# Designing a minibinder against RuvA

The target is the Holliday junction branch migration complex subunit RuvA from an Acidobacteriota bacterium.

Target sequence: MIGYIFGKVKSVYDPYVLLLNNGVGYEIYCGSPEKKCQVGTEMEFWIHTYVREDQLKLFGFRSYESKSLFLILNGISGVGPKTAYAIVELFTPVQMMEVVARNDVMALQTVPGIGKKTAERLMLELDSKLKKIKTLPGLKGSSMAAAGIWADLREGLMSLGFPEIKINRVIQVLKREKKEWTLEALMENALRKINQ

Starting binder sequence: DEEEEEEEKEALAIFSEMVLIFKLFRAYKKNKKKGNKKAKGLRKLLLHFIKRMRKALEEKGLPERFSTIYKELEEFLKEVEQ

Predicted starting complex, target first:
């Protein structure tokens, strides 16, 4: 698998760039290469090698983070590689995470080929996918239990100096409400309740 | 393959933590603008998660591969510590 290429731009032909490295020209999918690529310059790309029965494509990304976001998006049902690429071309991963944090469905609709229904479904599925991931490895502190929104709440409240007994009681109260919580709502409600 | 699946899980975890920090930051700024006492507690919580995430990225050798996110965490830290 080809994961990275450094080379000289030999030619640009939308949606591809031909990148020359050690006598080999690699055809790299870049979306809108005329805005990003200038013939004669040296460039690096993180590469996703896309293989199907009747095609082999190199999708090129300017950062490892954008490649990672592309793979996550392309793994969502109904999101093909061209749509996923259009999203990462318009949004950096930081910008995309802010869009998710705001639940900004309209921002997703600015992507060519994404209508309102698709944007709503994509936002729900991406948010769900991110919520199911427990934590970055090494962020669990001393806990051996699977990380989650409740573990993050507990860690935060402990860092603020609240007694463990009060923290456990507040968590029990909030879990009984059986709502779909955001972390912000949890933190605000926990802080309000923990002083009762 | 197993290596690609582990890289995807790592990226998802990083992105998930970034969304958490963005949500906390928005809550902090909203309460700070109102002069609400909750802003002080939210600030401490936000600083905790920012610093925890930065340290985890550093310990895992990830700042170069996730340099945009790492830089954004530094910007958040500067703004919140003011």
């Amino acid at each position: 698998m080809i994961g990275y290429i450094f080379g000289k731009v030999k030619s640009v032909y939308d949606p591809y760039v031909l990148l020359l490295n050690n006598g080999v020209g690699y055809e790299i999918y870049c979306g809108s290469p005329e805005k990003k690529c200038q013939v004669g310059t040296e460039m690096e790309f993180w590469i996703h090698t896309y293989v199907r029965e009747d095609q082999l494509k190199l999708f090129g990304f300017r950062s490892y983070e954008s490649k990672s976001l592309f793979l996550i998006l392309n793994g969502i049902s109904g999101v093909g590689p061209k749509t996923a690429y259009a999203i990462v071309e318009l949004f950096t991963p930081v910008q995309m995470m802010e869009v998710v944090a705001r639940n900004d469905v309209m921002a997703l609709q600015t992507v060519p080929g994404i209508g309102k229904k698709t944007a709503e479904r994509l936002m729900l599925e991406l948010d769900s996918k991110l919520k199911k991931i427990k934590t970055l490895p090494g962020l669990k502190g001393s806990s051996m239990a699977a990380a989650g929104i409740w573990a993050d709440l507990r860690e935060g409240l402990m860092s603020l100096g609240f007694p463990e007994i009060k923290i456990n009681r507040v968590i029990q109260v909030l879990k009984r409400e059986k709502k779909e919580w955001t972390l912000e709502a949890l933190m605000e409600n926990a802080l309000r309740k923990i002083n009762q | 393959d197993e290596e690609e699946e582990e890289e995807e899980k790592e990226a998802l975890a990083i992105f998930s933590e970034m969304v958490l920090i963005f949500k906390l930051f928005r809550a902090y700024k909203k309460n700070k603008k109102k002069g609400n006492k909750k802003a002080k507690g939210l600030r401490k919580l936000l600083l905790h998660f920012i610093k925890r995430m930065r340290k985890a990225l550093e310990e895992k050798g990830l700042p170069e591969r996730f340099s945009t996110i790492y830089k954004e965490l530094e910007e958040f830290l500067k703004e919140v510590e003011q």

All structures and binding outcomes described here are computed predictions, not assay results.

## Round 1: R26W

R26W, applied to the starting binder, yields roughly equivalent predicted binding. On the binder's first helix, R26 rests against target R102. Tryptophan keeps that contact and also reaches target E98 and A101, but covering more surface brings no evident benefit. The starting design remains the incumbent, the best design so far.

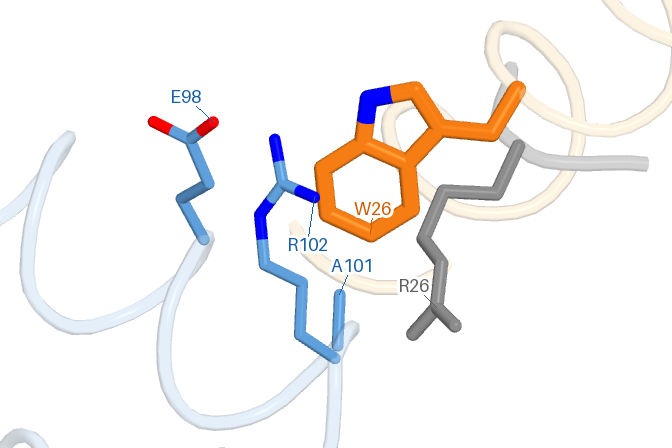
R26W is shown with the old side chain in gray, the new one in orange, and target E98, A101 and R102 in blue. Only one of the repeated predictions is pictured each time, with dashes for its possible hydrogen bonds; the text follows the consensus of the predictions, so the two can differ.

## Round 2: S16H

S16H renders the binder less potent in predicted binding. The first-helix serine hydrogen-bonds to the backbone of target L130. Histidine still touches that residue but loses the bond, and binder F49 and R52 lose their contacts with target D152. The ring may be too bulky for this spot, and the incumbent keeps serine.

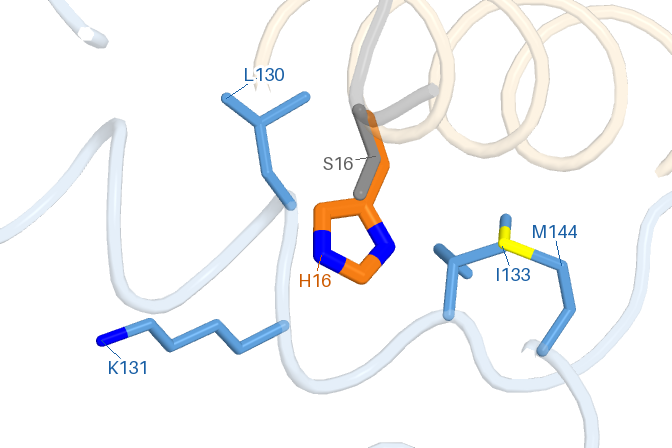
S16H is shown beside target L130, K131, I133 and M144.

## Round 3: L12D

Set against the incumbent, the L12D variant is predicted to bind more weakly. Binder L12, on the first helix, lies against target I72, K129 and I133. Aspartate forms a salt bridge with the lysine but loses target I133, and the binder shifts position. The charge pair apparently cannot repay the loss of hydrophobic packing, so leucine stays.

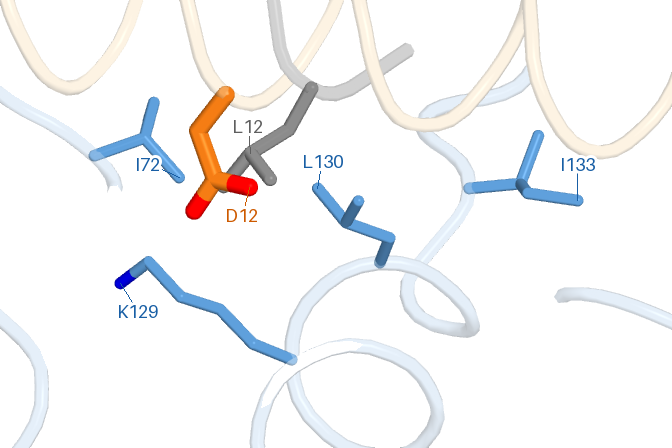
L12D appears with target I72, K129, L130 and I133.

## Round 4: M18R

M18R yields a far looser binder in the prediction. On the first helix, M18 nestles against target M97. Arginine trades this for a salt bridge with target E65, while nearby binder F15 loses touch with target S68 and P93. A charged group probably disrupts this largely nonpolar patch even when it finds a partner. The substitution is discarded.

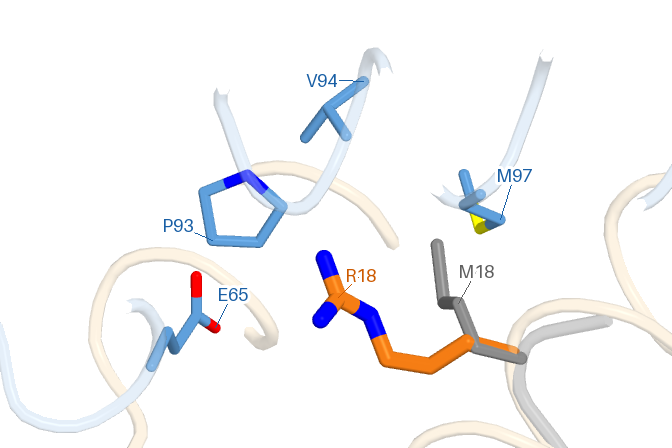
M18R is drawn with target E65, P93, V94 and M97.

## Round 5: K23E

K23E renders the binder more potent in predicted binding. The first-helix lysine touches target A101 and E184. Glutamate keeps the alanine contact and forms a salt bridge with target K131, a plausible source of the gain.

Elsewhere, binder E4 gains a hydrogen bond to target H48. Binder S16 loses its bond to the target backbone, which suggests that losing this bond does not by itself explain round 2. K23E joins the incumbent.

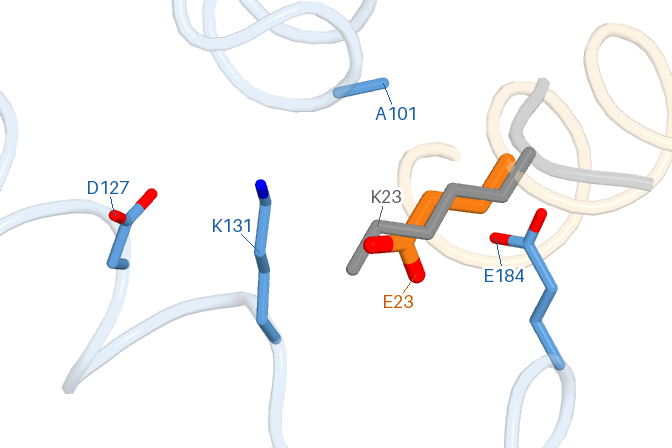
K23E is shown among target A101, D127, K131 and E184.

## Round 6: F15H

Compared with the incumbent, the F15H variant is predicted to bind far more weakly. From the first helix, F15 fits against a mostly hydrophobic surface formed by target S68, L69, I72, P93 and M97. The variant cannot be placed reliably on the target, so its contacts are unknown. Histidine's smaller, polar ring presumably suits this surface poorly, and phenylalanine is retained.

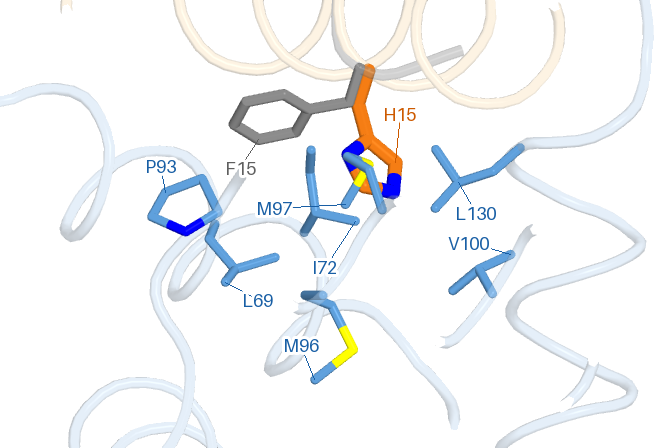
F15H, laid onto the earlier design's pose, is shown with target L69, I72, P93 and M97.

## Round 7: L12F

L12F, applied to the incumbent, yields looser computed binding. Phenylalanine preserves leucine's contacts with target I72 and K129 and adds target L130, so the contacts alone do not explain the decline. Together with L12D, it suggests that this position depends on shape as well as hydrophobicity. Leucine stays.

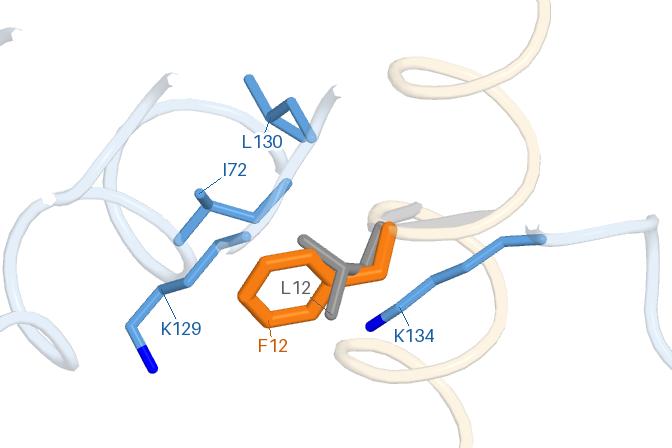
L12F appears beside target I72, K129, L130 and K134.

## Round 8: K44H

K44H leaves the binder neither more nor less potent in predicted binding. On the second helix, lysine leans on target L160, whereas histidine meets target L183. Exchanging one leucine neighbor for another seems an even trade, and the incumbent is unchanged.

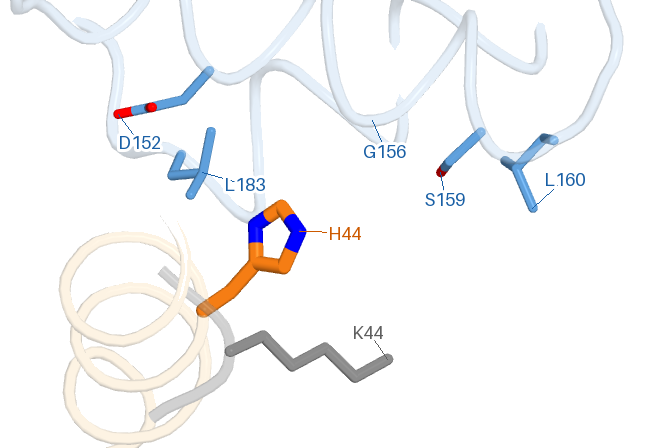
K44H is drawn with target G156, S159, L160 and L183.

## Round 9: A13Y

The A13Y variant and the incumbent are predicted to bind about equally. Both residues touch target L136 from the first helix. Binder F49 gains a contact with target M187, while binder L12 and I14 lose theirs with target K129 and L136, respectively. There appears to be room for a ring but no net reward, so alanine is kept.

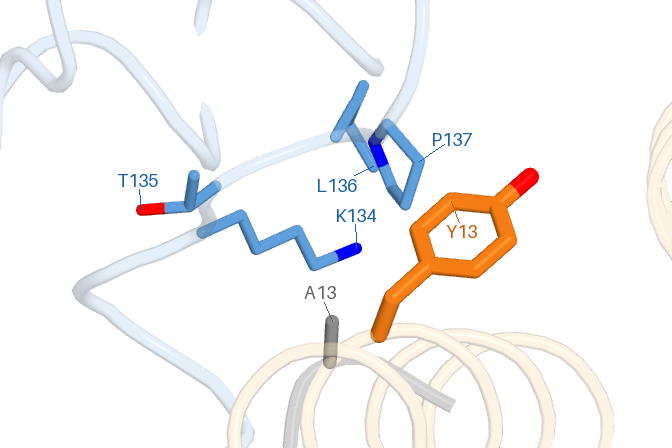
A13Y is shown next to target K134, T135, L136 and P137.

## Round 10: E7Y/F15I/M18Q/T68A

E7Y/F15I/M18Q/T68A yields far looser predicted binding. In the incumbent's first helix, E7 forms a salt bridge with target K67, and F15 and M18 share target M97. Binder T68, on the third helix, hydrogen-bonds to target E65.

No dependable bound arrangement emerges for the variant. Earlier rounds cast suspicion on the changes at binder positions 15 and 18, but no substitution is isolated here. The whole set is dropped.

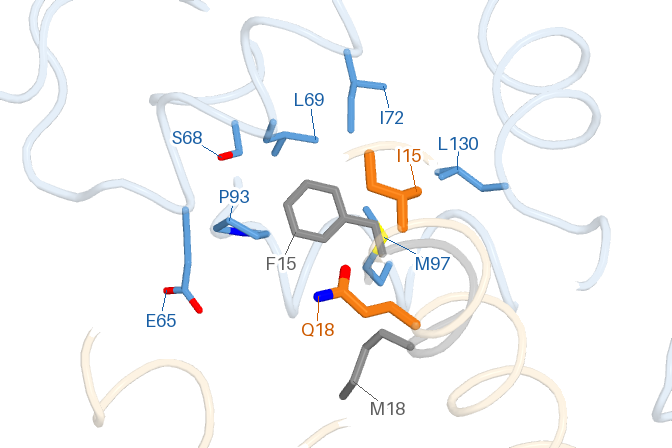
F15I and M18Q, laid onto the earlier design's pose, appear with target E65, I72, P93 and M97.

## Round 11: E7Q

E7Q renders the binder more potent in computed binding. Glutamate touches target Y64 and pairs with target K67. Glutamine gives up the salt bridge but hydrogen-bonds to target S68 and the backbone of target Y64, while lying along target Y64, K67 and L71.

Unlike a carboxylate, an amide can donate hydrogen bonds as well as accept them, which may explain the better fit. E7Q is carried forward with K23E.

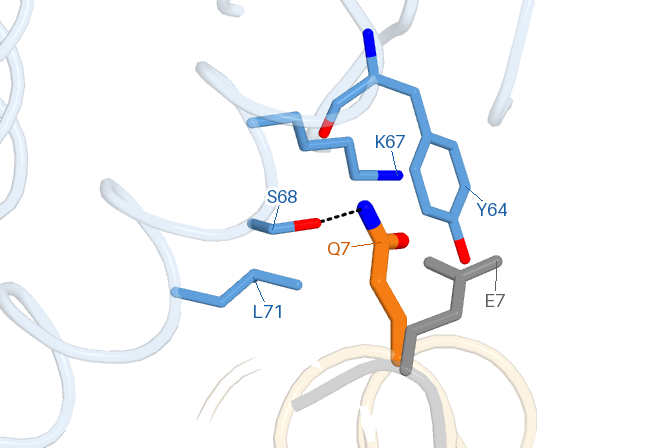
E7Q is shown with target Y64, K67, S68 and L71.

## Round 12: K60E

Against the incumbent, the K60E variant is expected to bind about the same. Binder K60, on the second helix, has no lasting contact with the target. Glutamate reaches target P137 but finds no charged partner, which may be why the reversal matters little. Lysine stays.

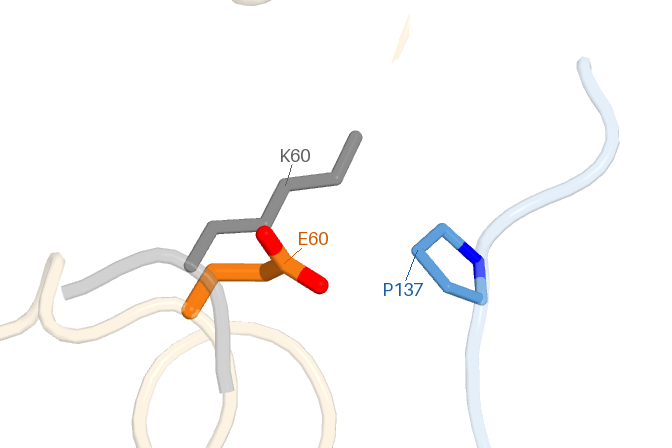
K60E is drawn beside target P137.

## Round 13: E72L

E72L yields a binder predicted to be about equivalent to the incumbent. Either side chain touches target V94 from the third helix. Leucine might seem the natural partner for valine, but the contact may be too peripheral to reward it. The substitution is not adopted.

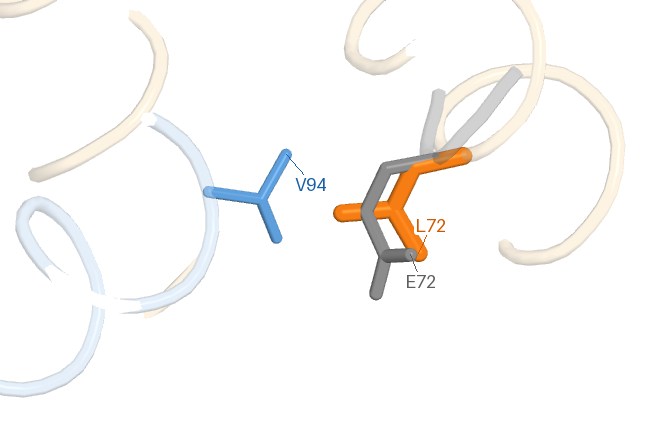
E72L appears next to target V94.

## Round 14: G41A/L45I/R65N/I69V

G41A/L45I/R65N/I69V renders the binder more potent in predicted binding. On the second helix, A41 reaches target L191, where glycine had no stable contact. Binder I45 meets target G156, L160 and M187, whereas leucine touched target L183. In the binder's loop, N65 stays against target Y64 but loses arginine's backbone hydrogen bond with target E65. On the third helix, V69 makes a backbone bond to that glutamate, in place of isoleucine's contact with target V94.

The binder also shifts, bringing its L24 against target M187. Better hydrophobic packing and alanine's greater helix propensity may both help, though no single substitution can be credited. All four enter the incumbent.

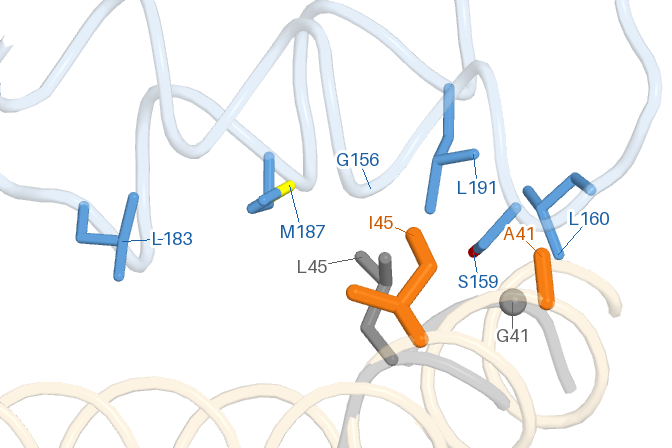
L45I and G41A are shown with target G156, L160, L183, M187 and L191.

## Round 15: S16I/K30N/I45T/F66D

Beside the incumbent, the S16I/K30N/I45T/F66D variant is predicted to bind far more weakly. In the incumbent's first helix, S16 touches target L130, and K30 forms salt bridges with target E184 and E188. Binder I45 sits against target G156, L160 and M187, and the binder's loop residue F66 covers target Y64, E65 and S68.

The variant has no trustworthy modelled placement. Added bulk, a lost charge and polar groups at packing positions could each contribute, but their effects cannot be separated. The incumbent stands.

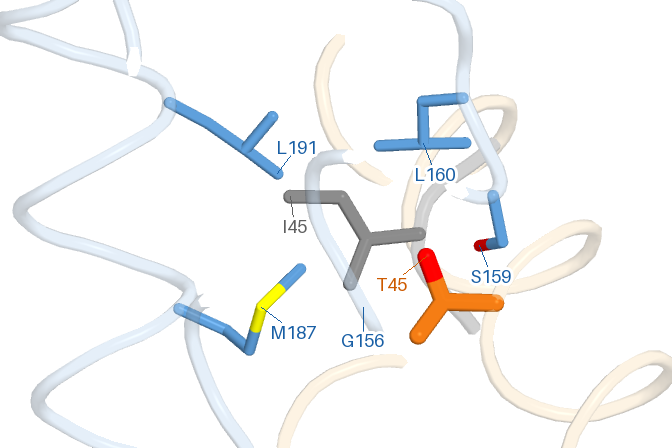
I45T is drawn with target G156, S159, L160, M187 and L191.

## The final design

The best design carries E7Q/K23E/G41A/L45I/R65N/I69V. It is predicted to bind far better than the starting binder, and its interface is modelled with confidence.

Final binder sequence: DEEEEEQEKEALAIFSEMVLIFELFRAYKKNKKKGNKKAKALRKILLHFIKRMRKALEEKGLPENFSTVYKELEEFLKEVEQ

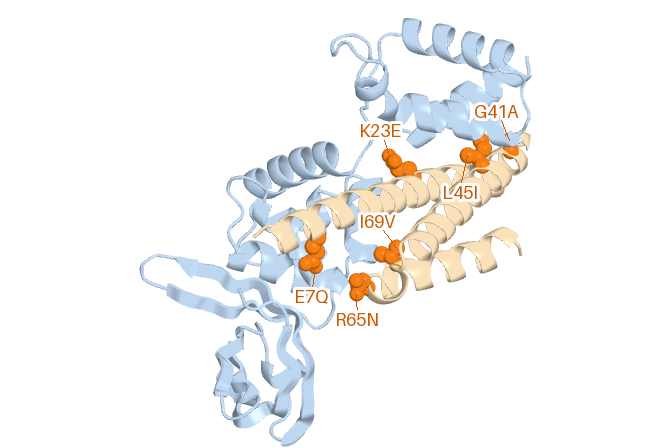
The whole final complex shows the target in pale blue and the binder in pale orange, with side chains that differ from the start as orange spheres.

## What this target wants from a binder

The predictions favor a hydrophobic face on the binder's first helix. Binder L12, F15 and M18 cover the region around target I72 and M97, supported by binder V19 and F22, which are not varied here. Nearby, the favored choices are a small serine at binder position 16, a neutral amide at 7, and glutamate over lysine at 23. In the final model, that glutamate lies against target A101 and L183 and no longer pairs with target K131.

A second patch, around target L160, M187 and L191, takes compact nonpolar side chains at binder positions 41 and 45, although these are favored only as part of a set. Binder K30 supplies a positive charge for target E184 and E188. Binder F66 lays its ring against target Y64, and the backbone of binder residues 67 to 69 hydrogen-bonds to target E65.

The predictions argue against polar or charged replacements at binder positions 12, 15 and 18, even those that create a salt bridge, and against bulky rings at 12 and 16. The substitutions tried at binder positions 13, 26, 44, 60 and 72 make little computed difference, so an added contact is not in itself a reason to expect tighter binding.